# Mutating a nanobody against an OST-HTH/LOTUS domain protein

The target is an OST-HTH/LOTUS domain protein from the Rhizobium/Agrobacterium group.

Target sequence, possibly a single domain: MPQKSKIDKALISMLSKAVTATADEDGWVNLGAVGSHVAKQSPEFDSRNYGFARLSDLVEATGKFDIDRSGRTQKGVLIHLKTVPTTTKK

Starting nanobody, numbered sequentially along the chain: EVKLVESGGGLVQPGGSLRLSCAASGSLSIFEYIGWYRQTPGKQRDLVADISRSGNTEYGDSVKGRFTISRDNTKNTVYLQMNSLKPEDTAVYYCYGRDWSDTEYWGQGTQVTVSS

Structure prediction before any mutation:
Amino acid sequence: MPQKSKIDKALISMLSKAVTATADEDGWVNLGAVGSHVAKQSPEFDSRNYGFARLSDLVEATGKFDIDRSGRTQKGVLIHLKTVPTTTKK
Amino acid sequence: EVKLVESGGGLVQPGGSLRLSCAASGSLSIFEYIGWYRQTPGKQRDLVADISRSGNTEYGDSVKGRFTISRDNTKNTVYLQMNSLKPEDTAVYYCYGRDWSDTEYWGQGTQVTVSS
Repeated sequence: MPQKSKIDKALISMLSKAVTATADEDGWVNLGAVGSHVAKQSPEFDSRNYGFARLSDLVEATGKFDIDRSGRTQKGVLIHLKTVPTTTKK
Repeated sequence: EVKLVESGGGLVQPGGSLRLSCAASGSLSIFEYIGWYRQTPGKQRDLVADISRSGNTEYGDSVKGRFTISRDNTKNTVYLQMNSLKPEDTAVYYCYGRDWSDTEYWGQGTQVTVSS
């Protein structure tokens, strides 16, 4: 097994770019399209390198995406880029 | 919908070899992982081997060193080379794929019997 990689800004940027490249106007996108886009751009990409069995688990662990696992569309998991939380100053 | 079709099963003597093939009806690129599970009557399906799109492989403990998984993206086919077969390898072997969206695909299964 390859060594585990840390979730970092490069990974989050790559995922966010894939979502932007594949999402509709409402921002929701099928995770299959995101995964295919990432794999094309980074052929060595593998969720297991980050310690996660599934892309959906890796995406969730970043904390930057909303995930719909309901199967509502019958097209698998959907994701959306989260709104950045507002930080309250002291 | 993508279909997975296994071939190559059969009867073989202990110590023998078989090669299983799993042909996908579409591109293997939709799968995050594709590979093989096996099942004996009354038991759960167990991981035999899988391979990711990047080429990373995983094997069940009981088959490490004896089985080798590989993929041919131009033929949309995954292979399982099974060497040094033992009677405990007797099972129905299922091709299994999970796409990037967590959808799972299963083949119909092919019987492998290792017996004297």

All structures and binding effects described here are computed, and only experiment could confirm them.

## Trial 1: Y to A at position 33

Changing Y to A at position 33, in the binder's CDR1, is expected to enhance affinity greatly. The tyrosine rests against R48 on a target helix, whereas alanine only grazes it. Elsewhere, binder D102 gains a salt bridge to target R69, although binder R98 moves near the like-charged target R48 and binder S101 loses a backbone hydrogen bond. The ring may have been crowding the interface, so that removing it lets the surrounding loops settle. The A33 design becomes the current lead.

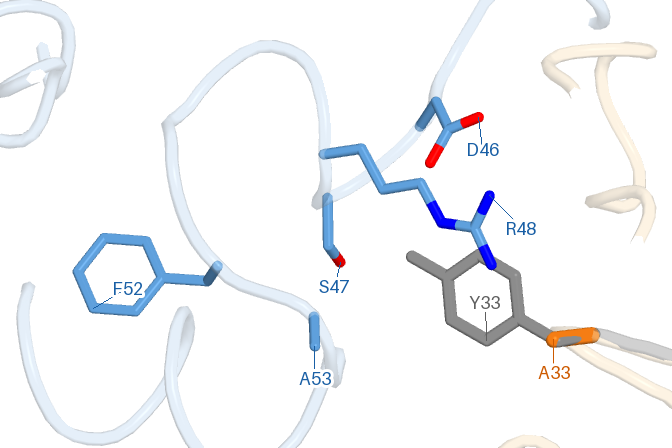
Y to A at position 33, with the old side chain in gray, the new one in orange, and target residues, including S47 and R48, in blue. Each close-up shows one of several predicted models, with close polar atoms joined by dashes; a bond that most other predictions lack is treated as absent in the text.

## Trial 2: N to S at position 56, R to N at position 98

With N to S at position 56 in CDR2 and R to N at position 98 in CDR3, the nanobody is predicted to bind worse. Binder N56 hydrogen-bonds to target D46, while the shorter serine instead makes a backbone hydrogen bond with target R48. Binder N98 still lies against target R54 but lacks the arginine's hydrogen bond to the backbone of target A53. Relieving the like-charge pairing at position 98 and adding contacts to target R54 from binder Y96 and E104 apparently do not compensate. Both mutations are dropped.

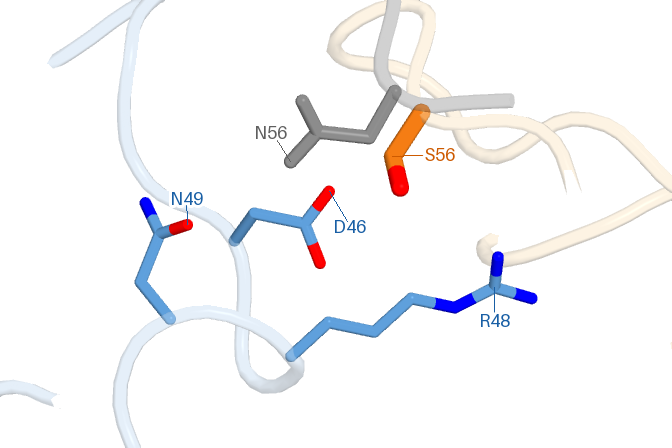
N to S at position 56, beside target D46, R48 and N49.

## Trial 3: I to N at position 30, R to L at position 98

The combination of I to N at position 30 in CDR1 and R to L at position 98 underperforms badly in silico. Neither residue at binder position 30 has a lasting contact with the target, so any effect there is probably indirect. Leucine at 98 stays against target R54, but its hydrocarbon side chain cannot hydrogen-bond to the backbone of target A53. That bond may matter, though the two mutations cannot be separated. The current lead stands.

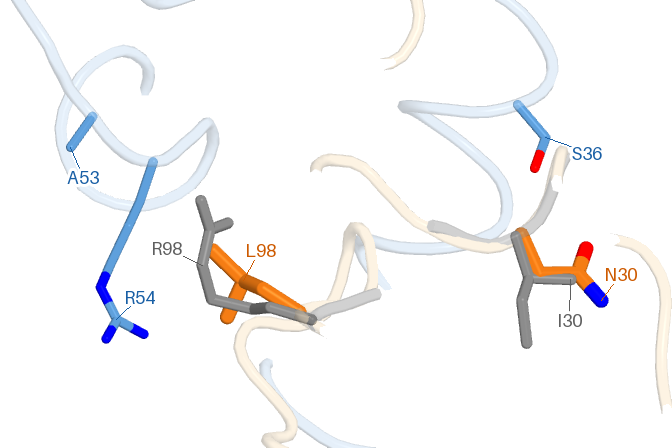
R to L at position 98 and I to N at position 30, with target S36, A53 and R54.

## Trial 4: T to W at position 57, D to S at position 102

Mutating T to W at position 57 in CDR2 and D to S at position 102 in CDR3 is expected to reduce affinity sharply. Tryptophan, like threonine, only brushes target R48. Binder D102 hydrogen-bonds to target S56, pairs with target R69 and rests on target V77, and serine trades all this for a hydrogen bond to target R54. Binder E32 and W100 also lose contacts. Removing the carboxylate is a plausible cause, but the added bulk at 57 could contribute. Neither change is kept.

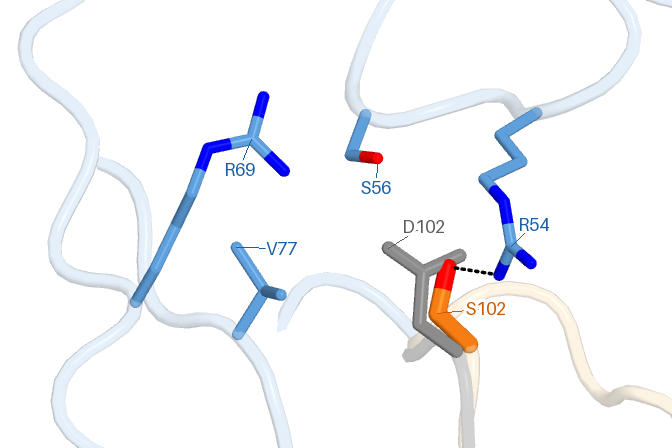
D to S at position 102, among target R54, S56, R69 and V77.

## Trial 5: E to R at position 32, A to R at position 33

Two CDR1 mutations, E to R at position 32 and A to R at position 33, are predicted to be severely damaging. The complex cannot be modelled reliably, so the new contacts are unknown. In the current lead, binder E32 hydrogen-bonds to target S47 and the backbone of target L55, and lies against R54 and L55 there. Two long cations would plausibly be repelled by the target's R48 and R54. The pair is rejected.

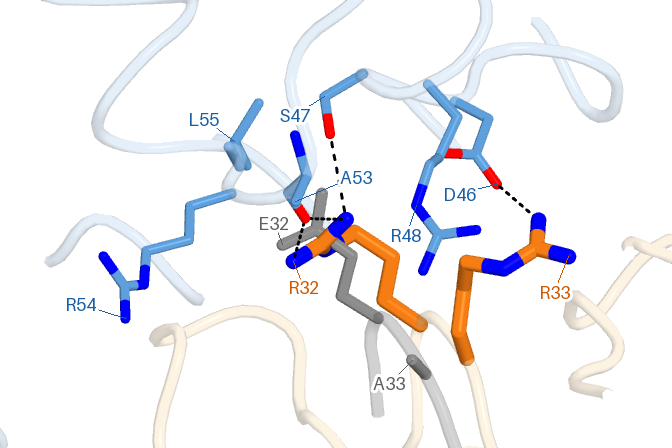
E to R at position 32 and A to R at position 33, with target S47, R48, R54 and L55.

## Trial 6: R to K at position 53, E to F at position 104

R to K at position 53 in CDR2, together with E to F at position 104 in CDR3, is expected to hurt considerably. Binder R53 leans on target A39, a contact that lysine does not maintain. Neither residue at binder position 104 engages the target consistently. These modest differences do not explain so large an effect, and the current lead is retained.

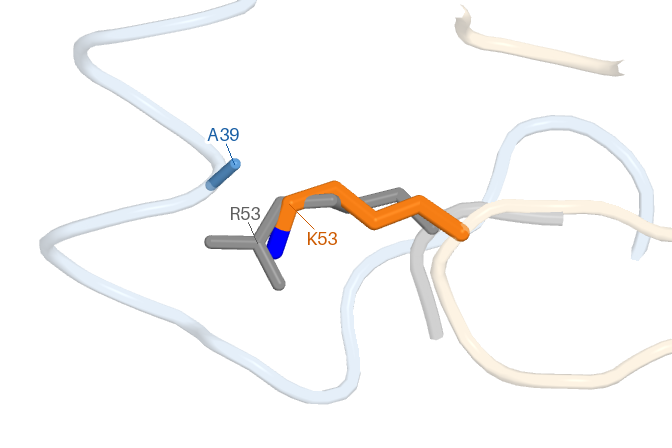
R to K at position 53, near target A39.

## Trial 7: E to S at position 32, R to S at position 98

A design with E to S at position 32 and R to S at position 98 is predicted to bind far worse. No dependable binding geometry emerges. Both original side chains lie against target R54 and hydrogen-bond to the backbone beside it, binder E32 at L55 and binder R98 at A53. Serine is probably too short for these roles, although the loss cannot be assigned to one position. Both mutations are discarded.

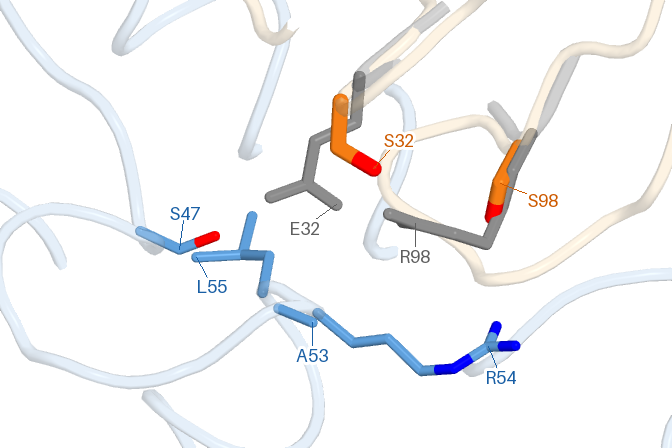
E to S at position 32 and R to S at position 98, with target S47, A53, R54 and L55.

## Trial 8: S to A at position 54, W to Y at position 100

Pairing S to A at position 54 in CDR2 with W to Y at position 100 in CDR3 is predicted to be advantageous. Binder A54 gives up the serine's hydrogen bond to target D46 but stays against E44 and D46 in that loop. Binder Y100 no longer reaches target F45, yet still covers target G32, G35 and L55. Glycines leave a helix surface open, which suits a flat ring, and the smaller ring may fit more comfortably. Binder E104 also gains a salt bridge to target R54, and binder R98 moves away from target R48. Either mutation could be responsible, and both enter the current lead.

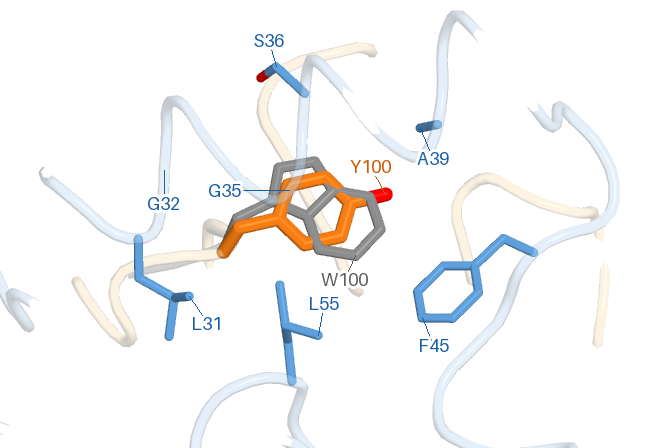
W to Y at position 100, with target G32, G35, F45 and L55 among the residues drawn.

## Trial 9: S to N at position 52

On its own, S to N at position 52 in CDR2 is expected to reduce affinity. Both side chains hydrogen-bond to target D46, but with asparagine, binder A54 loses its contacts with target E44 and D46. Binder E58 gains a salt bridge to target R48, while binder D102 loses one to target R54. The larger amide may push CDR2 away from the acidic target loop. Serine stays.

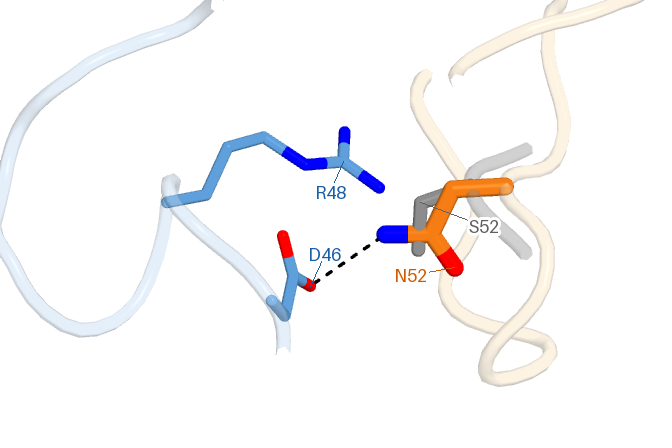
S to N at position 52, beside target D46 and R48.

## Trial 10: E to D at position 58

Shortening E to D at position 58 in CDR2 is predicted to be tolerated, with no clear gain. Both acids make only marginal contact with target R48, so a change that preserves the charge probably has little to disturb. The current lead keeps E58.

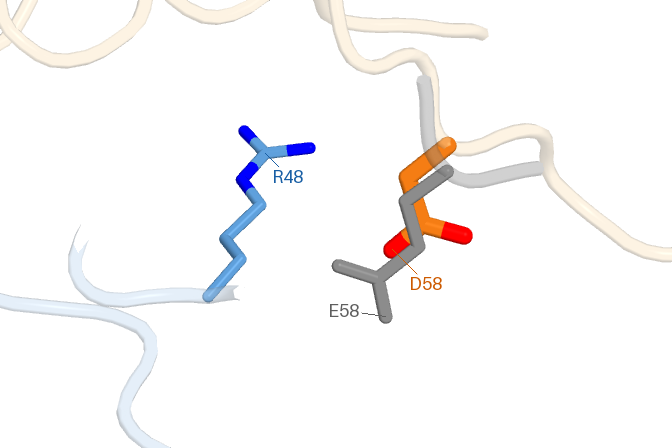
E to D at position 58, near target R48.

## Trial 11: R to P at position 53, R to D at position 98

The variant carrying R to P at position 53 and R to D at position 98 underperforms in silico. Proline leaves target A39 and just skims target P43. Aspartate turns the like-charge pairing with target R54 into a salt bridge, but forfeits the hydrogen bond to the backbone of target A53. Binder A54 also comes away from target D46. Complementary charge is thus insufficient in this pair, perhaps because the backbone bond is lost or because proline constrains CDR2. Neither mutation is carried forward.

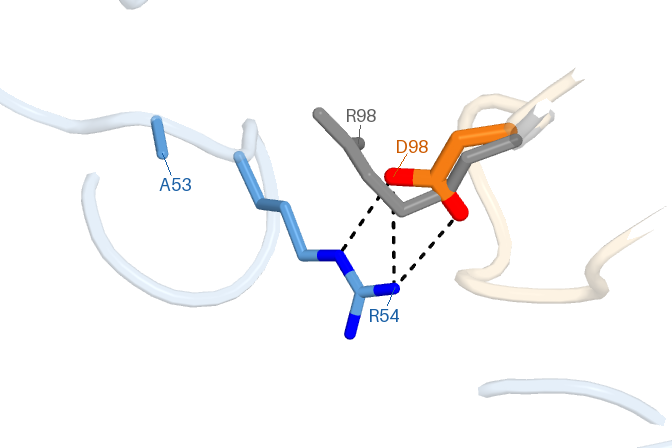
R to D at position 98, with target A53 and R54.

## Trial 12: R to Q at position 53

Replacing R with Q at position 53 is expected to leave affinity about the same. Glutamine makes lighter contact with target A39 than arginine does, and binder D102 and E104 lose salt bridges to target R54. Neither those bridges nor the positive charge at 53 appears essential. The current lead is unchanged.

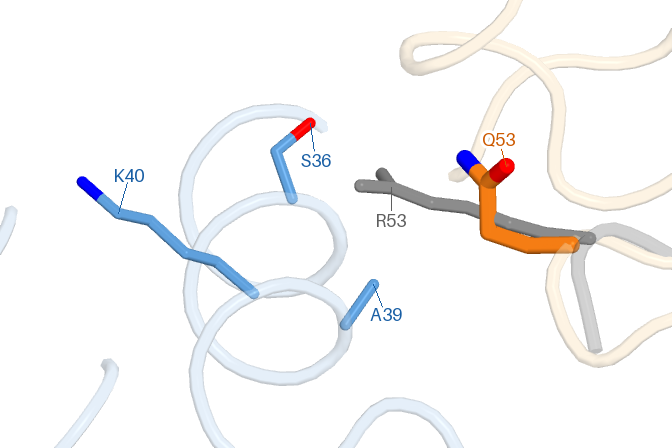
R to Q at position 53, alongside target S36, A39 and K40.

## Trial 13: N to H at position 56

With N to H at position 56, the nanobody is predicted to bind about as well as the current lead. Histidine preserves both the hydrogen bond to target D46 and the backbone hydrogen bond with target R48, and its ring also rests on D46. Its nitrogens can apparently stand in for the amide, but without a clear benefit, so asparagine remains.

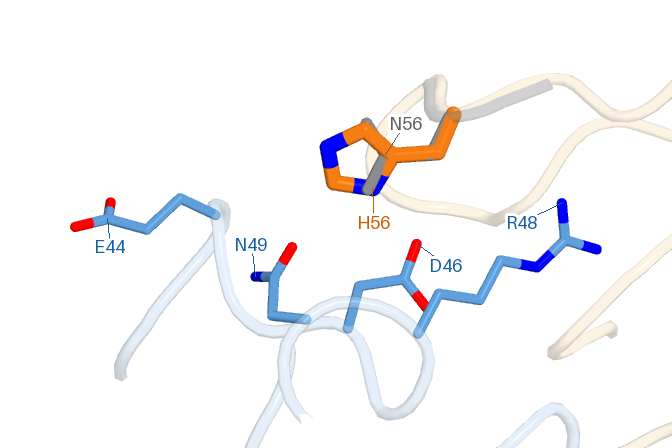
N to H at position 56, with target E44, D46, R48 and N49.

## Trial 14: E to G at position 32, A to I at position 33

Introducing E to G at position 32 and A to I at position 33 is expected to hurt. Glycine loses the glutamate's hydrogen bonds to target S47 and L55 and holds no stable contact. Isoleucine, despite its size, engages target R48 no more than alanine does. The missing carboxylate and renewed crowding at 33 are both plausible causes, and the pair is set aside.

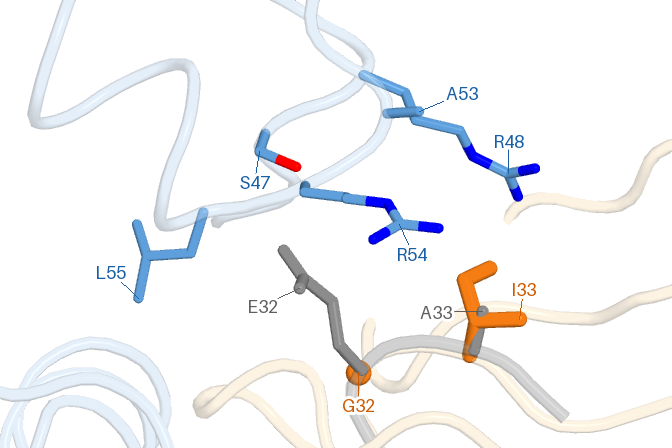
E to G at position 32 and A to I at position 33, with target S47, R48, R54 and L55.

## Trial 15: E to D at position 58, T to E at position 103

Combining E to D at position 58 with T to E at position 103 in CDR3 outperforms the current lead in silico. Binder D58 remains at the fringe of target R48. Whereas threonine hardly reaches target G76, binder E103 lies along K75 and G76 in that loop and hydrogen-bonds to the G76 backbone. Binder S101 shifts onto target L31, giving up hydrogen bonds to target N30 and G32.

Because the position 58 mutation alone is neutral, the gain probably comes from E103, whose length and negative charge suit a lysine-bearing loop. Both mutations join the current lead.

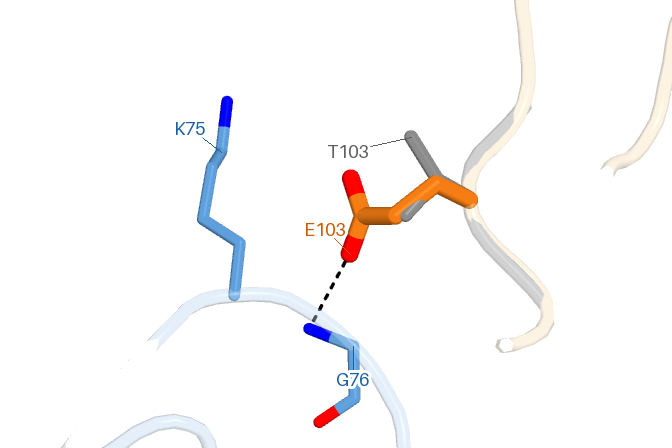
T to E at position 103, beside target K75 and G76.

## Trial 16: T to Q at position 57

T to Q at position 57 is predicted to be neutral. Both side chains only graze target R48, and no other contacts change, suggesting that the longer polar residue finds no useful partner. Threonine is retained.

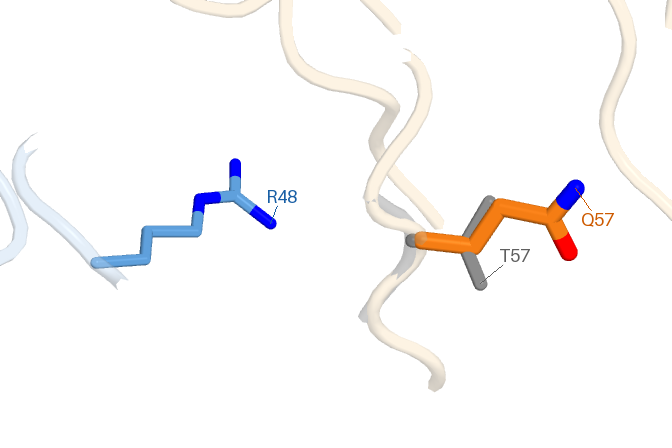
T to Q at position 57, near target R48.

## Trial 17: S to W at position 52, A to W at position 54

Mutating S to W at position 52 and A to W at position 54 is expected to reduce affinity greatly. Binder W52 lies against target D46 and R48 but loses the hydrogen bond to D46. Binder W54 covers target P43 and E44 and hydrogen-bonds to the P43 backbone. Meanwhile, the salt bridge from binder D50 to target R48 disappears, as does the backbone bond from binder N56. The two large rings probably wedge CDR2 away from its polar partners, and neither is kept.

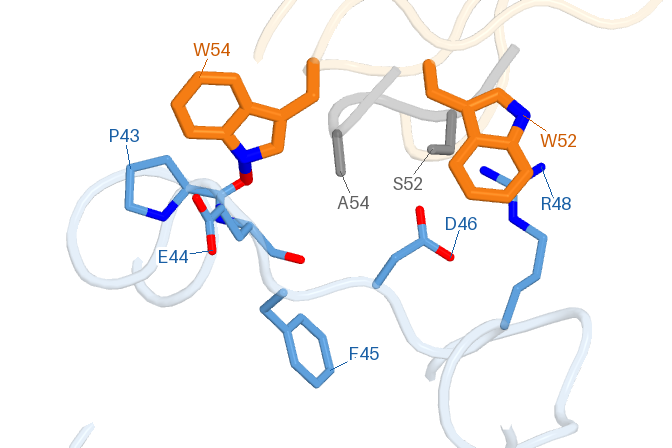
A to W at position 54 and S to W at position 52, with target P43, E44, D46 and R48.

## Trial 18: Y to F at position 100, D to Y at position 102

Y to F at position 100 with D to Y at position 102 is predicted to be highly damaging. The placement of the nanobody is too uncertain to assign contacts. Phenylalanine keeps a ring of the kind that covers target G32, G35 and L55, while tyrosine replaces the small acid that hydrogen-bonds to target S56. The latter is the more drastic change and the likelier cause, though loss of the hydroxyl at 100 is untested alone. The current lead stands.

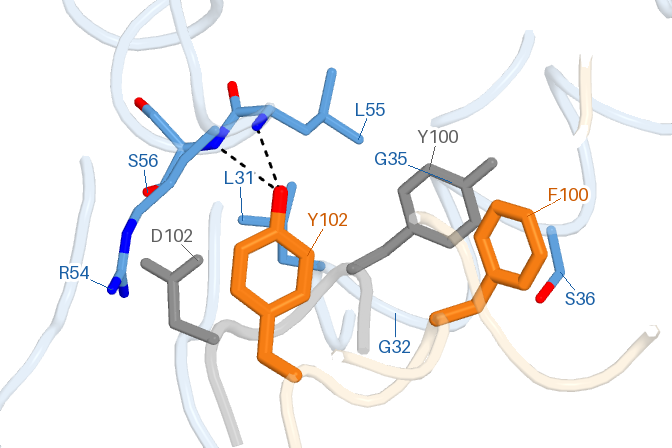
D to Y at position 102 and Y to F at position 100, with target G32, G35, L55 and S56.

## Trial 19: Y to W at position 100, S to Y at position 101

With Y to W at position 100 and S to Y at position 101 in CDR3, the design is predicted to bind much worse. Again, no trustworthy complex is obtained. Tryptophan at 100 is accommodated in earlier leads, which casts suspicion on position 101. There, the binder's serine sits against target L31 and G76 while the backbones of binder S101 and target V77 hydrogen-bond, an approach probably too close for a ring. Both mutations are rejected.

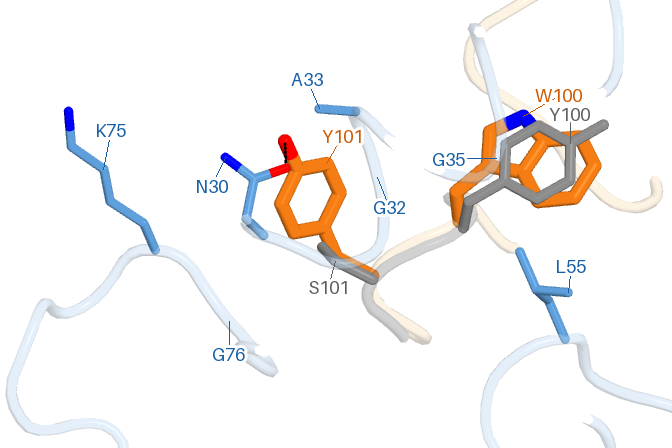
S to Y at position 101 and Y to W at position 100, with target N30, G32, L55 and G76.

## The resulting design

The best design is the lead from trial 15, which has a confidently modelled interface and is predicted to bind far better than the starting nanobody. It carries Y to A at position 33, S to A at 54, E to D at 58, W to Y at 100 and T to E at 103.

Final sequence: EVKLVESGGGLVQPGGSLRLSCAASGSLSIFEAIGWYRQTPGKQRDLVADISRAGNTDYGDSVKGRFTISRDNTKNTVYLQMNSLKPEDTAVYYCYGRDYSDEEYWGQGTQVTVSS

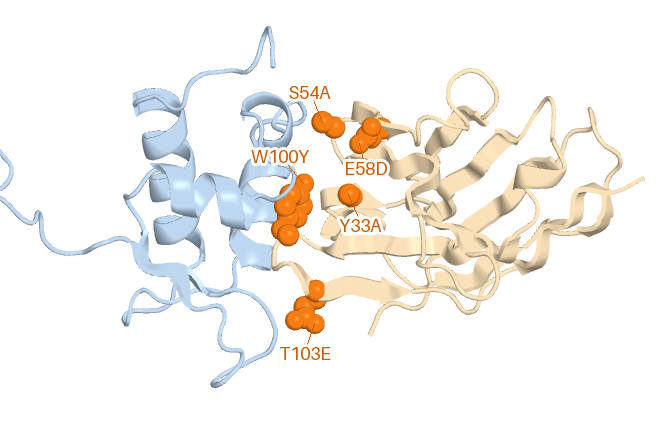
The whole final complex, with the target in pale blue, the binder in pale orange and the side chains that differ from the start as orange spheres.

## What this target wants from a binder

In CDR1, the predictions favor glutamate at position 32, hydrogen-bonding to target S47 and the L55 backbone, next to a small residue at 33. In CDR2, they favor compact side chains at 52 and 54 against the target's E44 and D46, with binder S52 and either N56 or H56 hydrogen-bonding to D46, and binder D50 pairing with target R48. Conservative or polar changes at binder positions 53 (Q), 57 (Q) and 58 (D) make little predicted difference.

In CDR3, the favored pattern is an aromatic ring at 100 over target G32, G35 and L55, a small residue at 101 that lets the backbone reach target V77, aspartate at 102 for target S56, and glutamate at 103 along target K75 and G76. Binder R98 seems worth keeping despite its proximity to target R54, possibly for its hydrogen bond to the target A53 backbone.

The predictions argue against bulk at binder positions 33, 52, 54, 101 and 102, against arginines at 32 and 33, and against replacing binder E32, R98 or D102. Apart from those on bulk at 33 and 52, these warnings rest on paired mutations, so each position's share remains uncertain.